# An antibody Fv against a Methylosinus blue copper protein

The surface covered by this antibody Fv combined a β-strand face, a run of acidic residues and neighbouring loops bearing polar and aromatic side chains. It belonged to a blue (type 1) copper domain-containing protein from Methylosinus.

Target sequence: MRRRVFFWASLLAMSLSLGPGLAAEVRIENFAFAPVHITVRAGDTVVFVNHDQAPHSIIGAMGKEEIFHSPEHVDEDESFDVTLTRPGEVAFRCGLHSHMSGTITVVP

Starting Fv: VH: QVQLVQSGAEVKKTGSSVKVSCKASGYDFNREVFHWVRQAPGQALEWMGHFLGLVGTPKYNDKFKGRVTLTVDRSMSTAYMELSSLRSEDTAMYYCKTREGHRYYWGQGTMVTVSS VL: DIVMTQSPDSLAVSLGERATINCKSSQSLYYSDDMYMSNTWYQQKPGQPPKLLIYWTSTRDSGVPDRFSGSGSGTDFTLTISSLQAEDVAVYYCQNNYQSIRTFGQGTKVEIK

Predicted complex (target, then binder):
Amino acid sequence: MRRRVFFWASLLAMSLSLGPGLAAEVRIENFAFAPVHITVRAGDTVVFVNHDQAPHSIIGAMGKEEIFHSPEHVDEDESFDVTLTRPGEVAFRCGLHSHMSGTITVVP
Amino acid sequence: QVQLVQSGAEVKKTGSSVKVSCKASGYDFNREVFHWVRQAPGQALEWMGHFLGLVGTPKYNDKFKGRVTLTVDRSMSTAYMELSSLRSEDTAMYYCKTREGHRYYWGQGTMVTVSS
Amino acid sequence: DIVMTQSPDSLAVSLGERATINCKSSQSLYYSDDMYMSNTWYQQKPGQPPKLLIYWTSTRDSGVPDRFSGSGSGTDFTLTISSLQAEDVAVYYCQNNYQSIRTFGQGTKVEIK
């Protein structure tokens, strides 16, 4: 069973050493993702939290392959988390609001 | 099954501080946004700020001019709200709230009475 | 900052009749066809914490009776109770969220006439 560790081992952003996966946050606020670009290690978990009154969804892909899809409505104060195991670039977007997008770089 | 239990009523003097606790049980603390809302007797609800239980920077209502500090103790599954430089108009019922799934859960409230 | 203004401040309605509460924001937030201001409604009975009724302007929370409906756009939002019941006696608050700052209206007290 994987333990959650709130550290960033490979980042200059005051992360502690990564062992088993860590959690990172992407906020959904004012019809935007914050941050729009994030780097994580393979095995890390990304938690999307909706701070807007409007519902949002989060759909992620590597190239043309969809790799995660949140419920169609992630309502205010709800979250969606995904554990990313494959190195590469993930493009994510809101399925409800066409200009909302961002990227995750997953490093080994 | 989610339950939020707040600390007991407080009577404070102007100029002092109060720290209200909100202990959570029956859910995954990592997924929760904790809000603090107060209500003076006979008055409207007033949002004070929020904190994400896993990771995050607290967000505050600027009305309080930096007098509010929100923190968490993850080992105790407890959220805290501290209000400093108390004034008589800070007399109010203070609530914590969180959302699990599609339902909001509220603490029972903590009455804080500020007198000179 | 956004100010949310409710009308009326109090409302007396006969059992089974329609109650209508209005809420107006001081600003409109409109970014595009699908990015605009929304509204949340809470019910608060005496001695209780508030209860969520409506979010995203018109979506009822789980377990909220069909007689409650929300509508609106731009700066003007409405909560309607189509057939007032005795248990609906409460204070109703609208709430907006702009850039993560939550602002409540002053409240509307609903009573049985």

All structures and binding outcomes here were computational estimates, and none was measured. Residues are numbered sequentially along each chain, without an antibody numbering scheme. Binder residues carry VH or VL, and the others belong to the target. Each design was made from, and compared with, the best so far, called the working design.

## The strand face and the acidic stretch

VH N30S with VH L52A was predicted to diminish binding. VH Asn30 in CDR-H1 had no consistent partner, whereas VH Leu52 in CDR-H2 rested against Glu25 and Val49. The variant could not be placed reliably, but alanine plausibly fell short of that surface. Neither mutation was tested alone, and neither was kept.

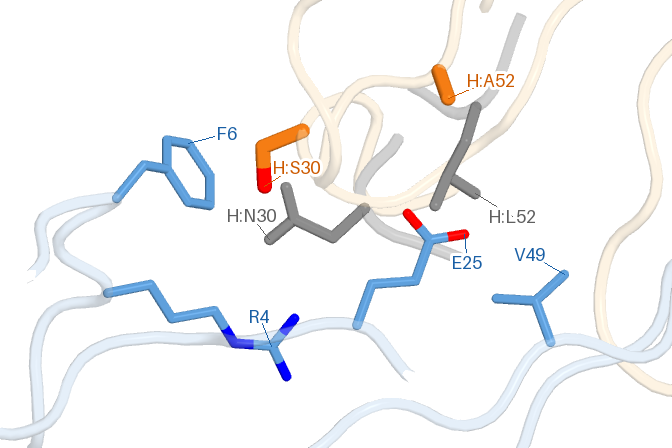
VH L52A and N30S laid onto the earlier pose near target Arg4, Phe6, Glu25 and Val49, with old side chains gray, new ones orange and target residues blue. Here and below, any dashes link polar atoms that lie close in one sampled model; some don't hold up in repeat predictions, and the text doesn't count them.

VH R99V, in CDR-H3, was expected to hurt binding greatly. The arginine had hydrogen-bonded to the backbone of Glu76 and lain against Asp77. No dependable pose emerged with valine, whose side chain presumably left this acidic stretch short of a polar partner. Arginine stayed.

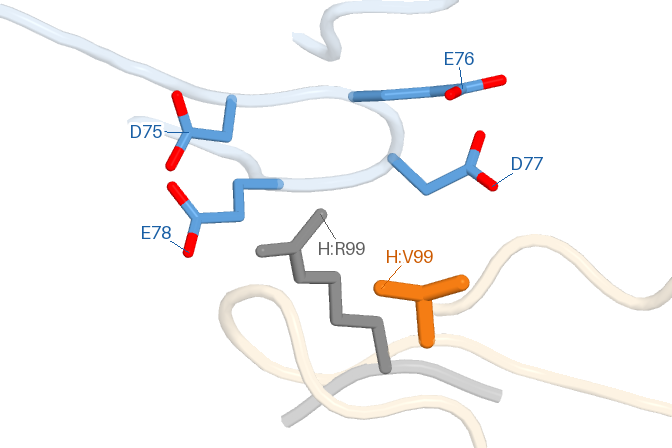
VH R99V beside target Asp75, Glu76, Asp77 and Glu78.

## Around target Gln53 and Glu29

Together, VL S38Y, N39L and N97L were predicted to diminish binding sharply and were dropped. VL Asn97 in CDR-L3 had hydrogen-bonded to Glu76 and the His51 backbone, and through its own backbone to Gln53. In CDR-L1, VL Ser38 had also bonded to Gln53, which VL Asn39 only grazed. The new arrangement was uncertain, though larger, less polar side chains may collectively have disrupted this network.

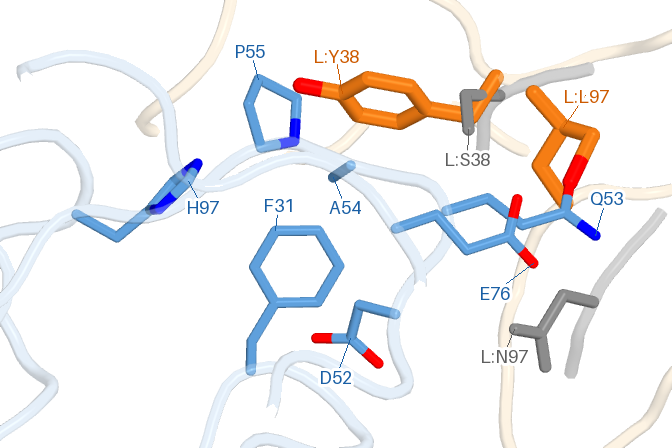
VL N97L and S38Y near target Phe31, Gln53 and Glu76.

The design pairing VH K59N with VL Q99L was expected to hurt. VH Lys59 in CDR-H2 had formed a salt bridge with Glu29, and VL Gln99 in CDR-L3 had leaned on Asn30. Losing the positive charge was a plausible cost, but there was no trustworthy pose to support that reading. The starting Fv remained the working design.

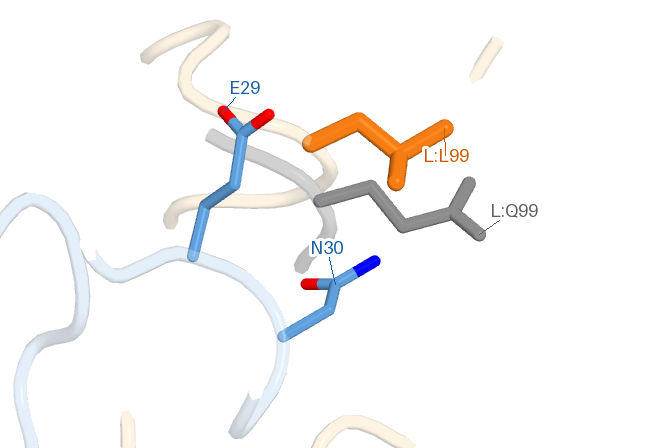
VL Q99L beside target Glu29 and Asn30.

VH L52F with VL S100V was predicted to boost binding, and both entered the working design. VH Phe52 lay against Val47 and Val49, a more hydrophobic pairing than leucine's Glu25 and Val49. In CDR-L3, VL Val100 gave up serine's hydrogen bond to Glu29 but still touched it.

The pose also shifted. VH Tyr104 gained a hydrogen bond to Glu76, VL Asp33 bonded to Ser98, and VL Asp34 met Phe31. Meanwhile VH Leu54 left Ala23, VH Arg99 left Asp77, and VH His102 lost its bond to Glu78. The benefit could have come from either mutation or from the rearrangement they produced.

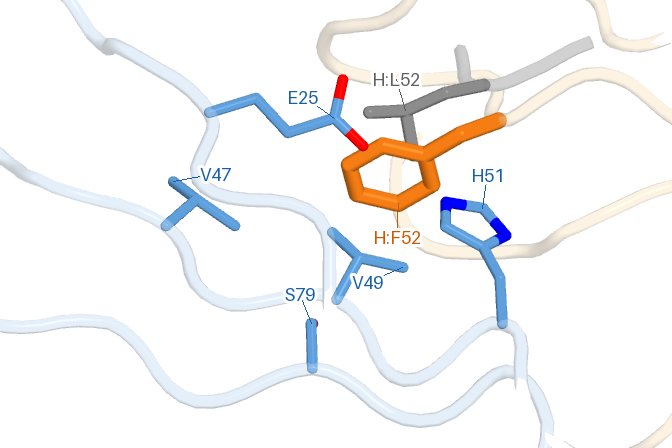
VH L52F among target Glu25, Val47, Val49 and His51.

## The target's Phe31 and His97 loops

Combining VH H102K with VL Y31D and Y98L was expected to hurt severely. VL Tyr31 in CDR-L1 had nestled against Phe31 and His97, while VH His102 only brushed Asp75 and VL Tyr98 had no lasting contact. The variant's position was unresolved, but replacing a ring with a small acid at an aromatic patch seemed the likeliest liability. None of the three was retained.

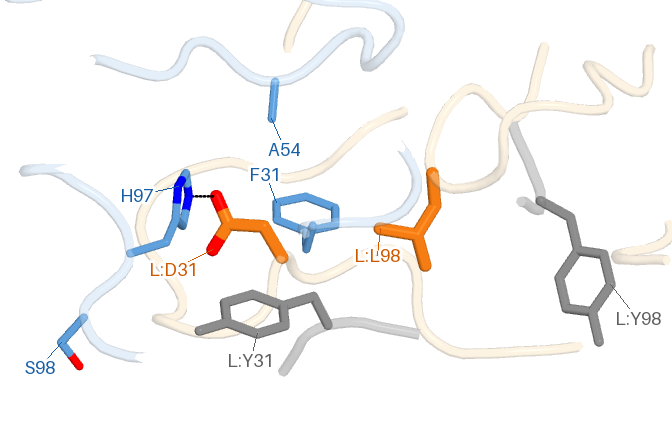
VL Y31D and Y98L near target Phe31, Ala54, His97 and Ser98.

VL Y31D with VL S38Y was predicted to diminish binding and was set aside. VL Asp31 still reached Phe31 but no longer His97, and VL Tyr38 covered Phe31 and Ala54, where serine had only skimmed Gln53 and Ala54. In the shifted pose, VL Tyr98 gained contact with Phe31 as VL Asp34 lost it, and VL Tyr36 parted from Pro55 and His73. The new contacts apparently did not repay those losses.

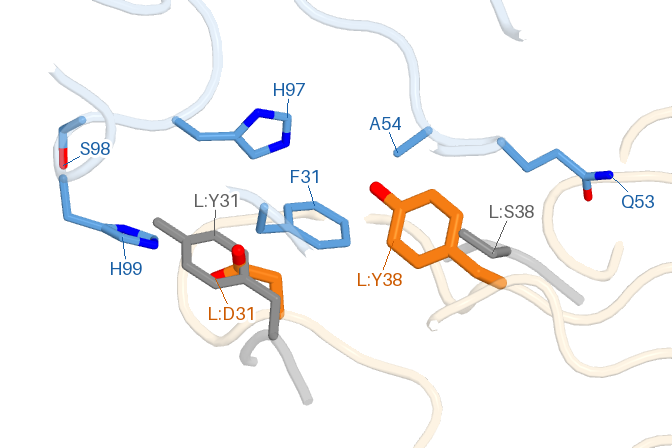
VL Y31D and S38Y near target Phe31, Gln53, Ala54 and His97.

## The acidic stretch and its flanks

A design carrying VH G53R, R99Y and Y104H was predicted to diminish binding greatly. In CDR-H3, VH Arg99 had by now formed a salt bridge with Asp75 alongside its bond to the Glu76 backbone, and VH Tyr104 also bonded to Glu76. VH Gly53 in CDR-H2 scarcely reached Leu16. No reliable pose was found, perhaps because both of these Glu76 partners changed at once, and the design was discarded.

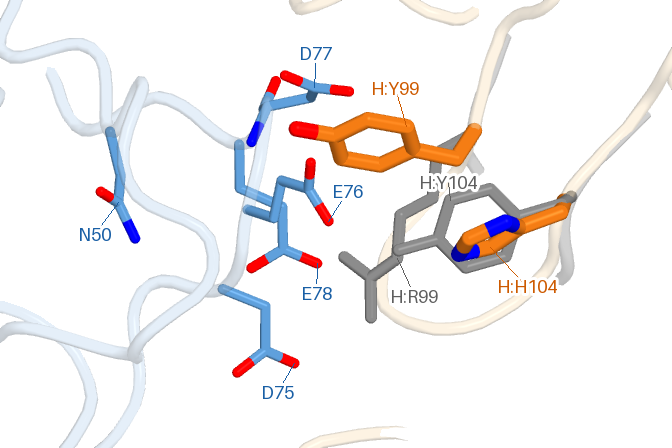
VH R99Y and Y104H laid onto the earlier pose beside target Asp75, Glu76 and Asp77.

VH R99V with VL Y36I and N97A was expected to hurt badly and was not kept. Besides the arginine's polar contacts, this put at risk VL Tyr36, which lay against Pro55 and His73 and hydrogen-bonded to the latter, and VL Asn97, which rested on Gln53. The replacements could not be located with confidence. The earlier result for VH R99V made it a suspect, leaving its companions hard to judge.

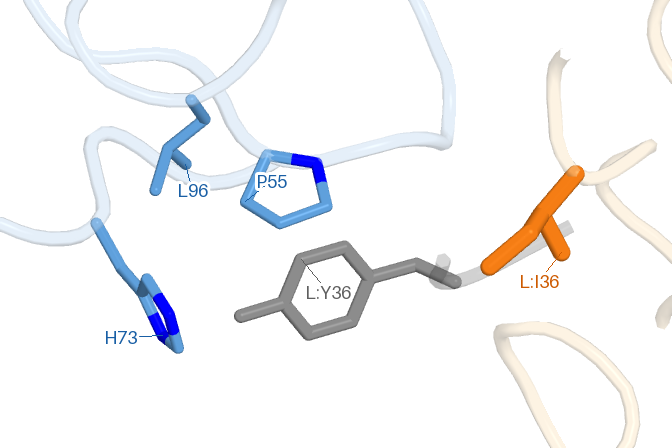
VL Y36I laid onto the earlier pose near target Pro55, His73 and Leu96.

In CDR-H1, VH R31K plus H35Y was predicted to diminish binding steeply. VH Arg31 had joined a salt bridge to Asp81 with a hydrogen bond to Ser79, and VH His35 had touched and bonded to Asp77. Lysine keeps the charge but lacks arginine's broad bonding group, and tyrosine needs more room than histidine. Without a settled pose, either explanation remained possible. Both mutations were dropped.

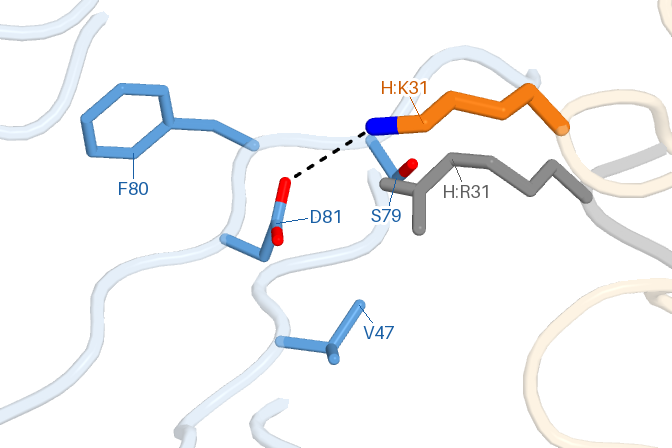
VH R31K near target Val47, Ser79, Phe80 and Asp81.

The combination of VH F52L with VL D34E and W56F was expected to hurt greatly. VH Phe52 had covered Val47 and Val49, and VL Asp34 had touched Phe31 and bonded to His97. VL Trp56 in CDR-L2 had spread across Pro55, His73 and Asp75 while bonding to the Gln53 backbone. The variant had no convincing placement, suggesting that even conservative swaps could together spoil the fit. The working design stood.

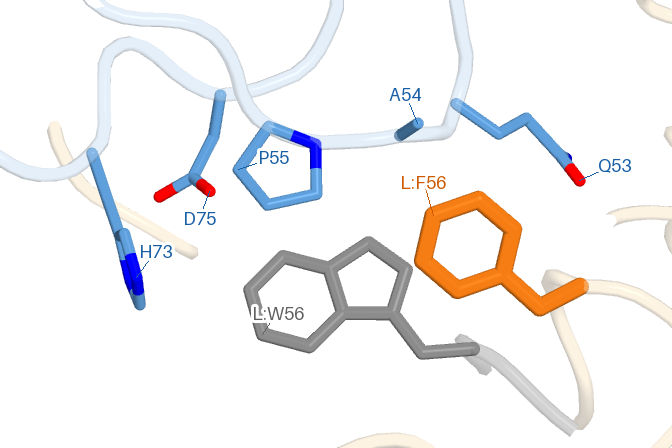
VL W56F near target Gln53, Pro55, His73 and Asp75.

On its own, VH R99T was predicted to boost binding and was carried forward. Threonine surrendered arginine's salt bridge to Asp75 and bond to the Glu76 backbone, but sat against Glu76 and Asp77 and hydrogen-bonded to Asp77. VH His102 settled onto Asp75, and VH Tyr104 pressed against Glu76 and bonded to Gln53, although VL Gln95 lost its Gln53 bond.

Threonine resembles valine in shape, so its hydroxyl probably made the difference, although valine was tested alone only in the starting Fv. Tyrosine also offered a hydroxyl, but on a much larger side chain and alongside other mutations.

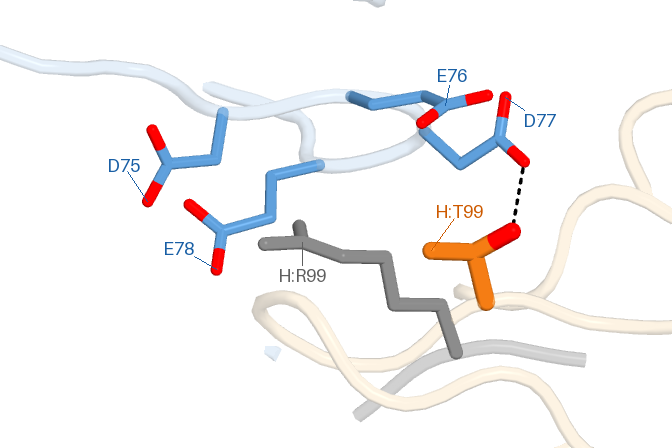
VH R99T beside target Asp75, Glu76, Asp77 and Glu78.

## The CDR-H2 edge and the VL loops

VH T57S with VL S32P and N97A was expected to help, and all three joined the working design. VH Ser57 in CDR-H2 hydrogen-bonded to Glu25 and Arg27, which threonine had hardly reached. VL Pro32 brushed His97 and His99, where serine had no regular partner, and VL Ala97 preserved asparagine's contact with Gln53. VL Tyr36 lost contact with Ala54. The new hydrogen bonds offered a plausible explanation, but no design isolated them.

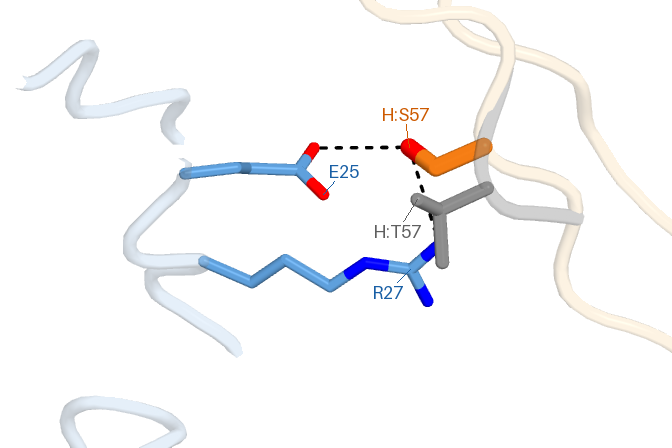
VH T57S beside target Glu25 and Arg27.

VL A97G was predicted to leave binding about the same, so alanine stayed. Removing the methyl group left only a glancing contact with Gln53, and VL Ser38 and VL Trp56 also stopped packing against that residue. VL Tyr36 gained a hydrogen bond to His73, which may have compensated.

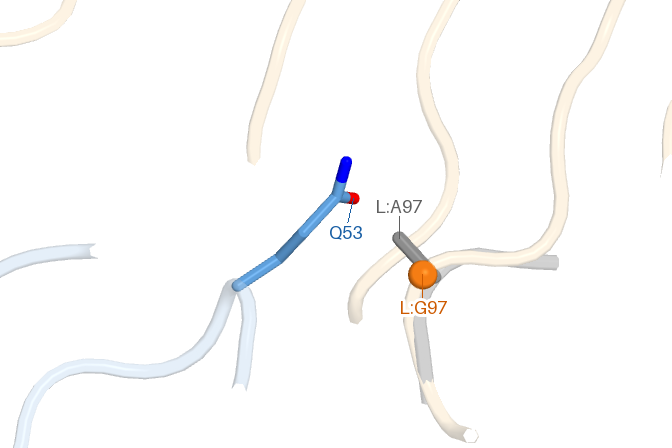
VL A97G beside target Gln53.

With VL Q99I, binding was expected to be essentially unchanged. Isoleucine rested against Asn30, which glutamine by then only grazed. A hydrocarbon side chain against a polar amide probably offered little, and the mutation was not adopted.

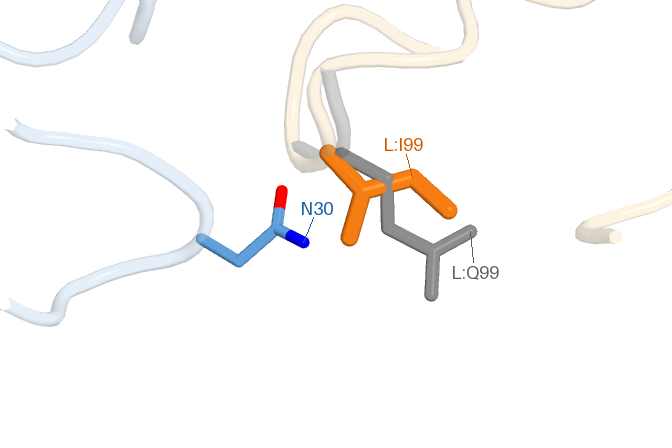
VL Q99I beside target Asn30.

VL S38Y alone was expected neither to help nor to hurt appreciably, and serine was retained. Tyrosine exchanged contact with Gln53 for Phe31, Ala54 and Pro55. Gains elsewhere included VH His35 against Asp77 and a bond from VL Gln95 to Gln53, while the bonds from VH Tyr104 to Gln53 and VL Asp33 to Ser98 disappeared. This apparently even trade pointed to VL Y31D as the liability in their earlier pairing, though the background had since changed.

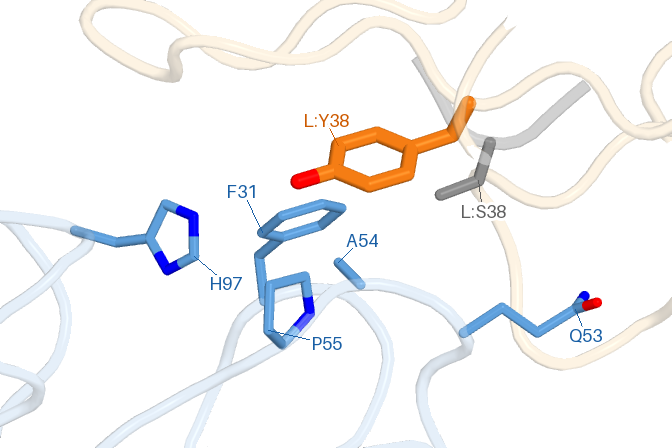
VL S38Y near target Phe31, Gln53, Ala54 and Pro55.

## The whole interface

The best design carried VH L52F, T57S and R99T with VL S32P, N97A and S100V. Together these were predicted to boost binding greatly over the start, with a confidently modelled interface.

Final Fv: VH: QVQLVQSGAEVKKTGSSVKVSCKASGYDFNREVFHWVRQAPGQALEWMGHFFGLVGSPKYNDKFKGRVTLTVDRSMSTAYMELSSLRSEDTAMYYCKTTEGHRYYWGQGTMVTVSS VL: DIVMTQSPDSLAVSLGERATINCKSSQSLYYPDDMYMSNTWYQQKPGQPPKLLIYWTSTRDSGVPDRFSGSGSGTDFTLTISSLQAEDVAVYYCQNAYQVIRTFGQGTKVEIK

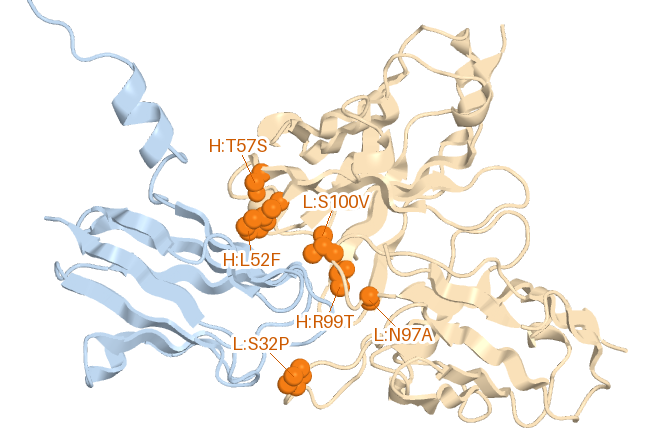
The whole final complex, with the target pale blue, the binder pale orange and side chains that differ from the start as orange spheres.

On the strand face, the predictions favored designs with an aromatic VH Phe52 over Val47 and Val49, bordered by polar partners: VH Ser57 for Glu25 and Arg27, VH Lys59 for Glu29, and VH Arg31 for Ser79 and Asp81. At the acidic stretch they favored well-placed hydrogen bonds from VH Thr99, VH His35 and VH Tyr104, with VL Arg102 supplying positive charge. The target's loops were matched by rings, VL Tyr31 against Phe31 and His97 and both VL Tyr36 and VL Trp56 against Pro55, while a small residue sufficed at VL position 97 beside Gln53.

The clearest thing to avoid was valine at VH position 99. With less certainty, because those mutations came in groups, the predictions also argued against shrinking VH position 52, putting an acid at VL position 31, or changing several established contacts together. Extra packing from VL positions 38 and 99 brought no predicted gain.